Design review of a minibinder against a Eurotiomycetidae MATH domain-containing protein

Target sequence: MPSNKDRLYVVLYARGGAPTMPGKEDTYHWSFIVGPKIETEGKRGVRYHAKEKPKAGGGSTWLFEEFECQLTATSMLLVRVMVGKVEDGNRLVQILRTTPIRQDQVGWNCVVWIREALERLKADNTALGTSVIDWETVRNASMAYCQRKKDQHRFDGQGNFDMAKAPTYDLIERKETII

Starting design: MAISLEEFLEEAKEKFRRLKRRYRRRVERIAKRKGLSPKEKRRLARKFFRKIFEKMEKYFEKNGFLEAFQWFFLNEE

A model of the two together, with the target as the first chain:
Amino acid sequence: MPSNKDRLYVVLYARGGAPTMPGKEDTYHWSFIVGPKIETEGKRGVRYHAKEKPKAGGGSTWLFEEFECQLTATSMLLVRVMVGKVEDGNRLVQILRTTPIRQDQVGWNCVVWIREALERLKADNTALGTSVIDWETVRNASMAYCQRKKDQHRFDGQGNFDMAKAPTYDLIERKETII
Amino acid sequence: MAISLEEFLEEAKEKFRRLKRRYRRRVERIAKRKGLSPKEKRRLARKFFRKIFEKMEKYFEKNGFLEAFQWFFLNEE
Repeated sequence: MPSNKDRLYVVLYARGGAPTMPGKEDTYHWSFIVGPKIETEGKRGVRYHAKEKPKAGGGSTWLFEEFECQLTATSMLLVRVMVGKVEDGNRLVQILRTTPIRQDQVGWNCVVWIREALERLKADNTALGTSVIDWETVRNASMAYCQRKKDQHRFDGQGNFDMAKAPTYDLIERKETII
Repeated sequence: MAISLEEFLEEAKEKFRRLKRRYRRRVERIAKRKGLSPKEKRRLARKFFRKIFEKMEKYFEKNGFLEAFQWFFLNEE
């Protein structure tokens, strides 16, 4: 019997400003979304991320956000990469909520938060069932997929795409599931 | 004279609203004139959103608030 477990996605959003990381991962804003396997009309998910908030006097600060969100495309959402099936949703949320915001680390950002959360999920080994959550694998797949969709004119309205849909890659099955 | 972050963000919200209204009206006009399908209309709307995004990024950069740009759009969407 197929499982109807929720899915964990790594999600890349458009970001302003120049990237600062050697691998340019912070070209994008990185987050997680947890949502149902079957995305019927009206179903929602939850976004988990470290989000940047500007400070008075310049610069920014980082804070954790847990936010109920739509599963359909928004103007800022670029790609979703499905990385795991949720086995224990309460444990997953506990791990994400307790993944630290490291304000004082030089070069720390949302990408580093995602990496640490993935490492914690891997070490936990109970919140997710079938998954591909090795950081290097997730990073490479996410960056390559987003670049491929950019090359296809997926985001600028010039290609023949349904802009209501969020392009989605299944990293477990290694195939695109939504174009 | 330097504008505060709060004043800038309020001006940015108003600029964004005006751009959205202008381009929404243009999308509706073109869609009606050309008989665009819902998919075609969404693609046209995305093209205009890309233009808005670029204008707003430049606006934030010129005023010295580029670091606030990502936060602005994540909260306005």

The target was a MATH domain-containing protein from Eurotiomycetidae, possibly a single domain of it, and the 77-residue binder met it mainly through helices 2 and 3. Helix 2 laid a row of lysines and arginines along the target's loop from F155 to A164, which includes the acidic D156 and D162. Further along that helix, and on helix 3, aromatic side chains faced the target's A14 to G17 and S75 to M76 loops. Helix 3 also reached the target's Y13, H29 and the strand from K51 to P54.

All structures were computed, and what each replacement did was judged from the predicted interface, not from experiment. Each mutant was made from the working design, the best one up to that point, and compared with it.

Mutant 1. E77->Q removed the side-chain charge from the binder's last residue, which had hydrogen-bonded to the backbone of target S75 and rested against S75 and M76. The mutant ranked worse and was dropped. It had no reliable placement on the target, leaving no contacts to explain why so conservative a replacement mattered.

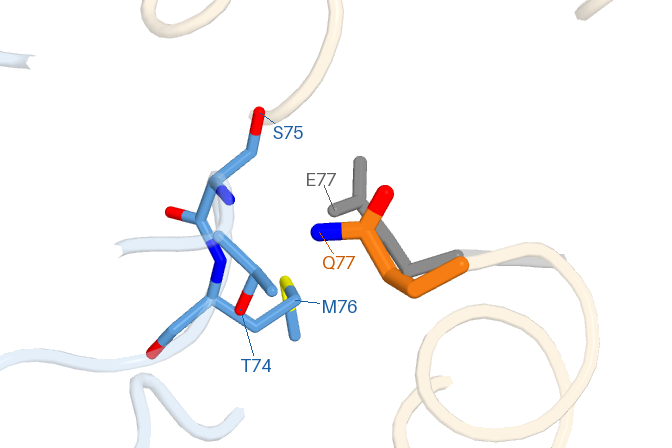
The binder's E77->Q beside target T74, S75 and M76, with the old side chain in gray, the new one in orange and the target's residues in blue. Throughout, dashed lines are the polar contacts of just the one model drawn; the text goes by what most predictions agree on, which may be fewer bonds.

Mutant 2. K47->L put a branched hydrocarbon on helix 2, where the lysine had lain against target G157 and Q158. It was predicted to be harmful, and the lysine stayed. The complex could not be modelled with confidence. Leucine is shorter and its side chain cannot donate a hydrogen bond, which probably made it a poor partner for this polar loop.

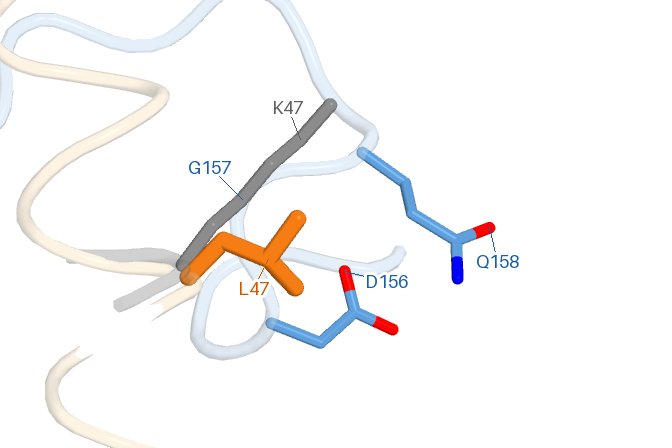
The binder's K47->L near target D156, G157 and Q158.

Mutant 3. Q70->W changed a helix 3 glutamine that had hydrogen-bonded to the backbone of target A14, R15 and G16 and touched R15 and H29. The mutant underperformed in silico and was set aside. No dependable binding arrangement emerged. A rigid indole was probably too bulky to take the place of an amide nestled against the target's main chain.

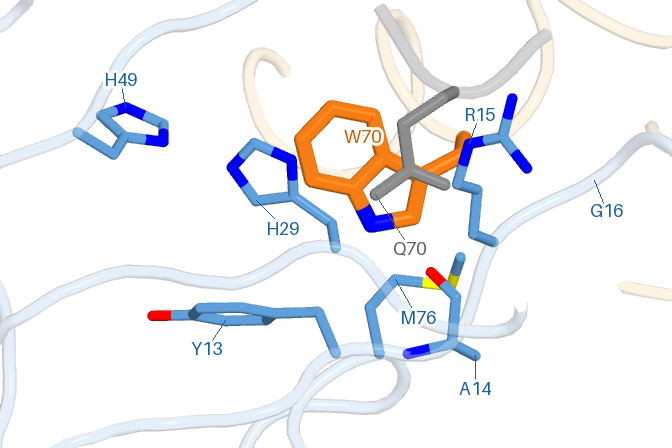
The binder's Q70->W among target Y13, A14, R15, G16 and H29.

Mutant 4. R50->E reversed the charge of a helix 2 residue that had leaned on target D156. The predicted effect was negative, so the arginine was retained. The binder's position became uncertain, plausibly because a carboxylate next to D156 would turn attraction into repulsion.

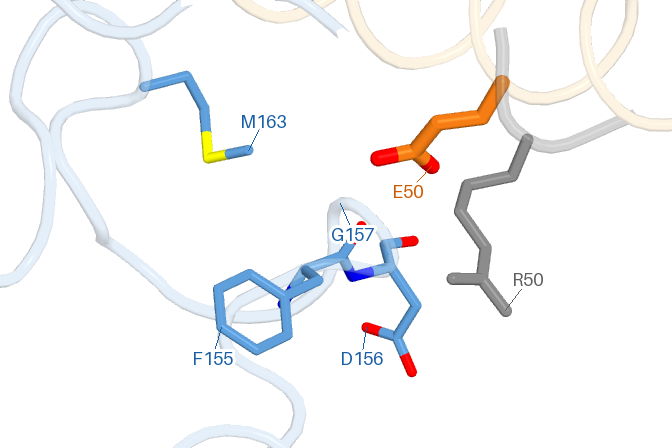
The binder's R50->E beside target F155, D156, G157 and M163.

Mutant 5. K47->R exchanged one basic side chain for another at the binder's contact with target G157 and Q158. This mutant ranked far better and became the working design. The arginine kept those contacts and added a hydrogen bond to the backbone of G157. Nearby, binder R43 gained a hydrogen bond to the backbone of target F161, and binder R46 came against target D156. The longer reach and extra donors of arginine seemed to settle helix 2 onto the loop, which would also fit the poor showing of leucine here.

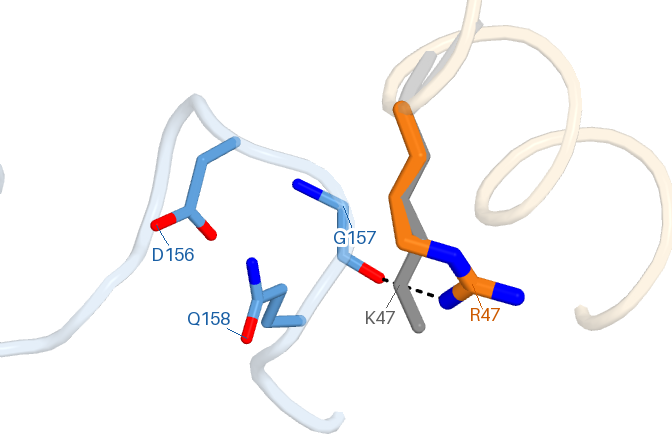
The binder's K47->R facing target D156, G157 and Q158.

Mutant 6. K39->N shortened a helix 2 side chain that had rested on target D162. The replacement was expected to hurt and was not kept. The asparagine did form hydrogen bonds to the backbone of target F161 and M163, but binder R43 lost its bond to F161. Binder R47 also left target Q158, and binder L74 left target Y13. The new bonds apparently did not make up for these losses and for the removal of a positive charge near D162.

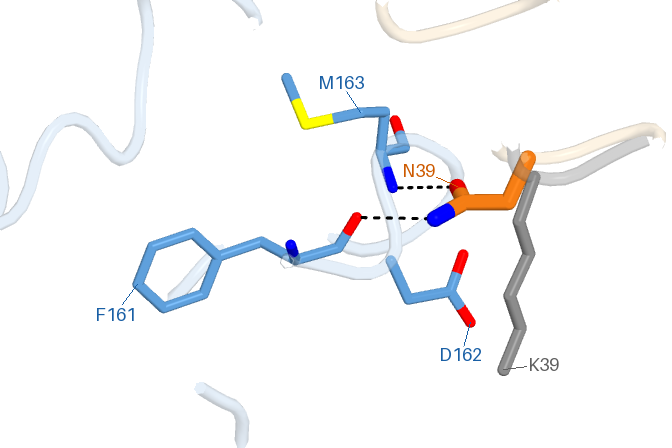
The binder's K39->N with target F161, D162 and M163.

Mutant 7. R26->K and Q70->N were made together. R26, on helix 1, had no consistent contact with the target, while Q70 in the working design hydrogen-bonded to the backbone of target A14 and touched R15 and H29. The pair outperformed the working design by a wide margin in silico, and both replacements were carried forward. K26 likewise made no lasting contact. N70 lay against target R15 and G16 and bonded to the G16 backbone, and binder E57 gained a contact with G16. A shorter amide may have let the binder sit closer to this loop. Position 70 was the likelier source of the gain, but neither replacement was tested alone.

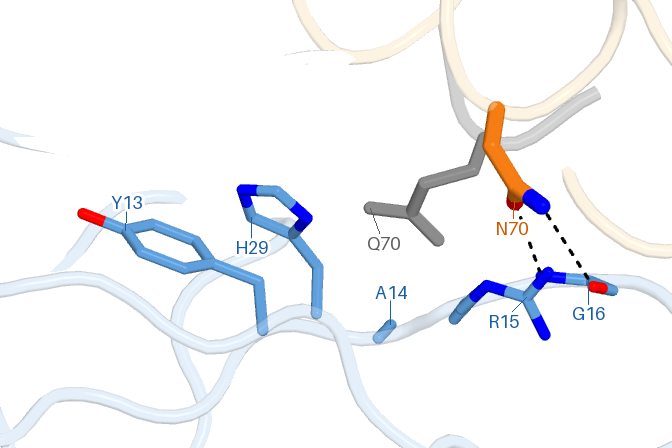
The binder's Q70->N alongside target A14, R15, G16 and H29.

Mutant 8. R46->Q neutralized a helix 2 residue that had been in contact with target G157 and M163. It was predicted to be harmless but no improvement, and the arginine remained. The glutamine preserved those contacts and added hydrogen bonds to target S75 and the backbone of F155. The charge therefore seemed dispensable, at least when another long polar side chain filled the space.

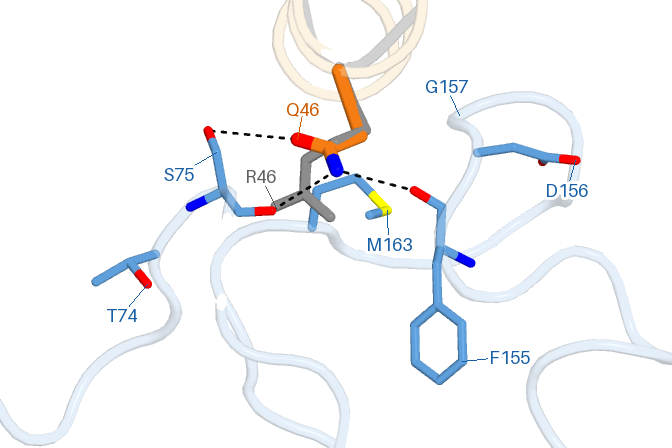
The binder's R46->Q between target S75, F155, G157 and M163.

Mutant 9. R43->G on helix 2 was combined with L74->I on helix 3. R43 had lain along target G157, N160 and M163, hydrogen-bonding to N160 and the backbone of F161, and L74 had touched target H29 and K51. The predicted effect was strongly negative, and neither replacement was adopted. G43 only grazed G157 and M163, while I74 kept H29 and traded K51 for Y13. Binder K39 picked up hydrogen bonds to target N160, without rescuing the mutant. Losing the arginine's network and putting flexible glycine in a helix was the more obvious explanation, although β-branched isoleucine could have contributed.

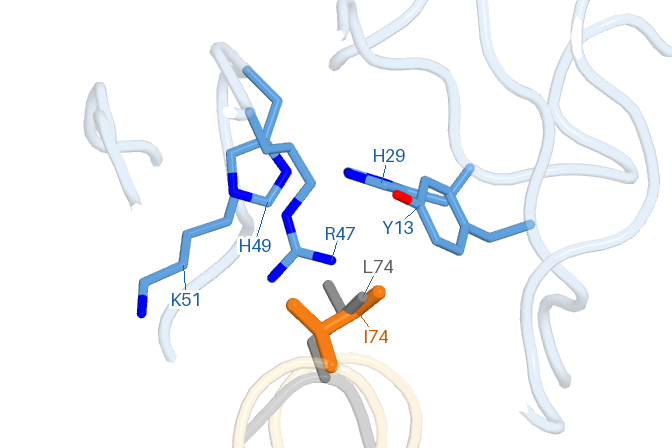
The binder's L74->I near target Y13, H29 and K51.

Mutant 10. E77->I made the terminal side chain hydrophobic; in the working design the glutamate touched only target M76. The mutant ranked about the same, so the glutamate stayed. The isoleucine contacted the target's Y13, R47 and M76. An acid was evidently not essential in this background, and the added packing may have offset its loss.

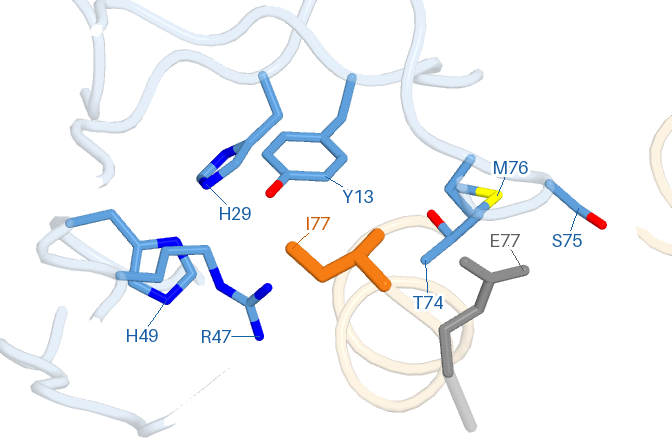
The binder's E77->I next to the target's Y13, R47 and M76.

Mutant 11. E77->R placed a positive charge at the same terminal contact with target M76. It was expected to hurt badly and was discarded. The prediction gave no trustworthy placement for the binder. Repulsion from the target's own R47 was one possibility, but it would not explain why neutral glutamine had hurt in the starting design.

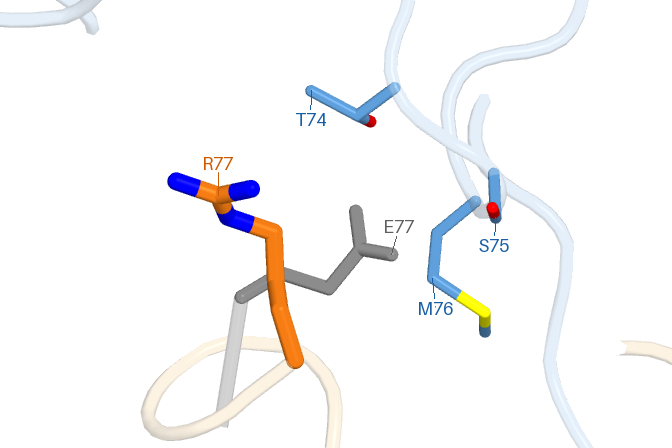
The binder's E77->R by target T74, S75 and M76.

Mutant 12. F49->L took the aromatic ring from a helix 2 residue that had covered target S75 and M76. This mutant ranked far worse, and the phenylalanine was kept. The leucine reached S75 but not M76, and binder E57 lost its contact with target G16. The ring was probably needed to span the distance to the methionine and hold this part of the helix in place.

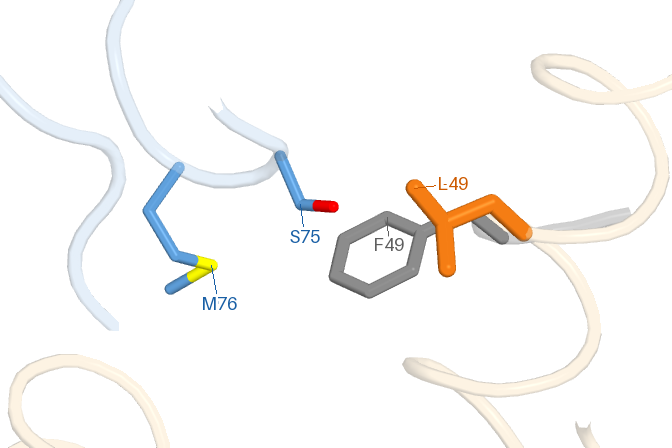
The binder's F49->L opposite target S75 and M76.

Mutant 13. F73->M substituted a flexible chain for the helix 3 ring that had pressed on target M76. It was predicted to be helpful, and the mutant became the working design. The methionine maintained the M76 contact, while binder F53 gained contacts with target R15 and G16. A slimmer, more adaptable side chain may have left F53 room to settle against that loop.

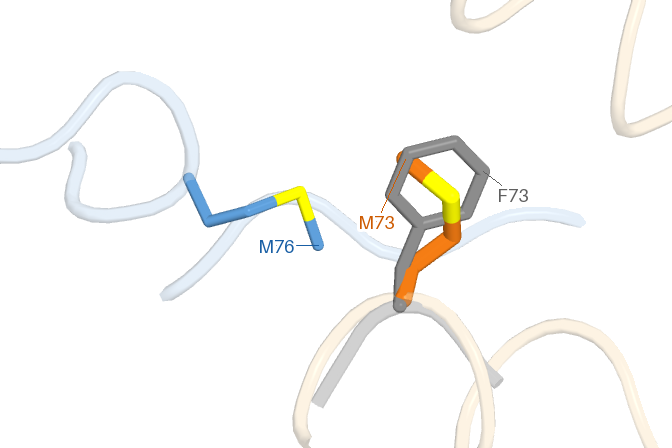
The binder's F73->M against target M76.

Mutant 14. N75->E introduced an acid on helix 3, where the asparagine had hydrogen-bonded to target K51. The predicted effect was neutral, and the replacement was not carried forward. The glutamate formed a salt bridge with K51 but also came close to the target's negatively charged E65, and binder L74 lost its contact with K51. The gain and the costs probably cancelled.

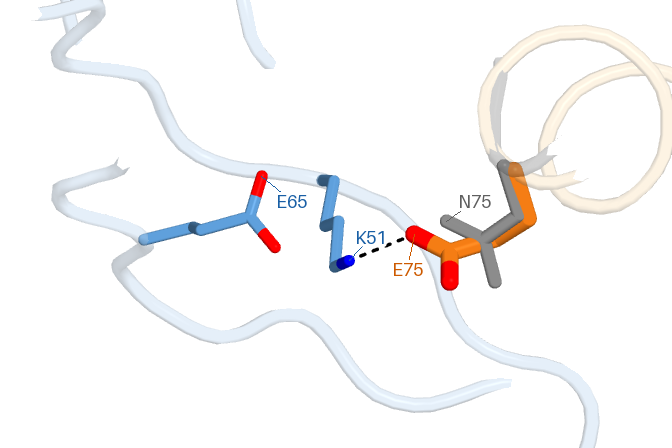
The binder's N75->E near target K51 and E65.

Mutant 15. E57->L changed a helix 2 residue that had touched target G16 and hydrogen-bonded to the backbone of G17. The mutant performed about as well in silico, leaving the working design unchanged. The leucine still met G16, but the hydrogen bond disappeared, as did the contacts of binder F53 with target R15 and G16. Those interactions were either minor or compensated in a way the contacts did not reveal.

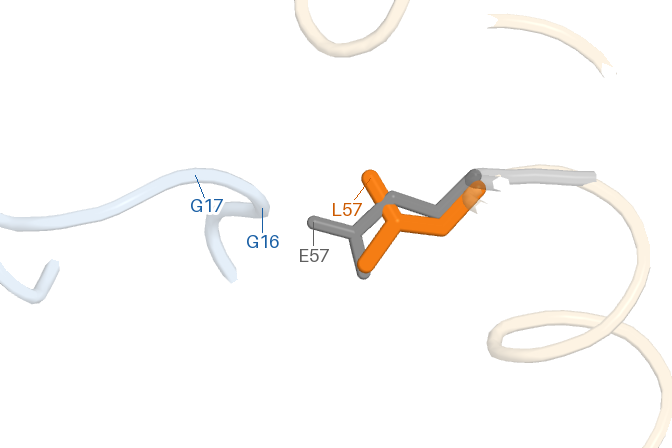
The binder's E57->L beside target G16 and G17.

Mutant 16. R42->Q removed the charge from a helix 2 residue that had formed a salt bridge with target D162 and touched A164. It was expected neither to help nor to hurt, and the arginine was retained. The glutamine moved onto target M163, and binder K39 took over the salt bridge to D162. That handover may explain the tolerance, even though binder R46 lost contact with target G157 and binder R47 with G157 and Q158.

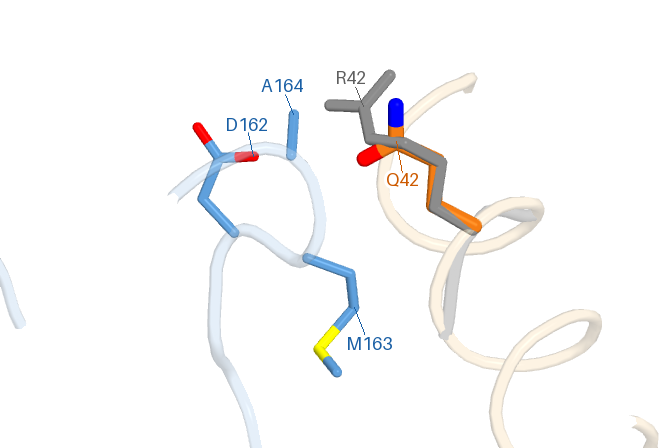
The binder's R42->Q with target D162, M163 and A164.

The best design overall was mutant 13, which carried R26->K, K47->R, Q70->N and F73->M. It ranked far better than the starting design, and its interface was predicted with confidence.

Final design: MAISLEEFLEEAKEKFRRLKRRYRRKVERIAKRKGLSPKEKRRLARRFFRKIFEKMEKYFEKNGFLEAFNWFMLNEE

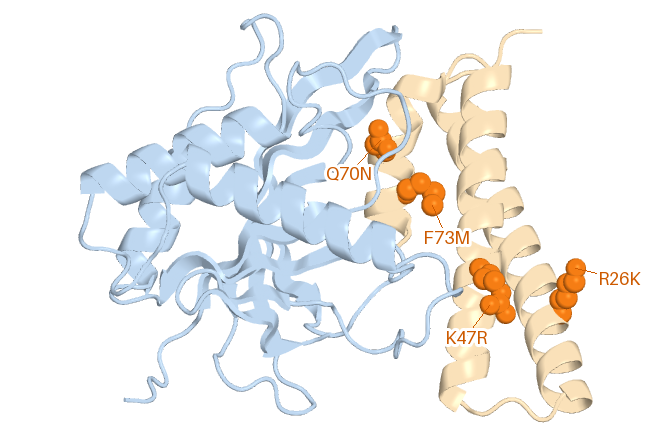
The whole final complex, with the target in pale blue, the binder in pale orange and the side chains that differ from the start as orange spheres.

Along the target's F155 to A164 loop, the predictions favored long, basic side chains on helix 2 that could reach the backbone. Arginine was clearly preferred at binder position 47. R43 appeared to anchor the same loop, though it was only replaced as part of a pair. K39 and R50 were worth keeping near target D162 and D156, whereas binder positions 42 and 46 each accepted glutamine.

Around target M76, the predictions favored hydrophobic side chains of particular shapes: an aromatic ring at binder position 49 and flexible methionine at 73. Against the target's A14 to G17 loop they favored an amide at binder position 70, probably the shorter asparagine. Binder F53 on that loop and W71 on the target's K51 to P54 strand also formed part of the interface but were never varied.

The replacements to avoid, on this computed evidence, were leucine at binder position 47 or 49, asparagine at 39, glutamate at 50, tryptophan at 70, glutamine or arginine at 77, and glycine at 43 combined with isoleucine at 74. A new hydrogen bond or salt bridge was not enough by itself, as positions 39, 46 and 75 showed. The predicted gains came when neighboring binder residues also made fuller contact with the target.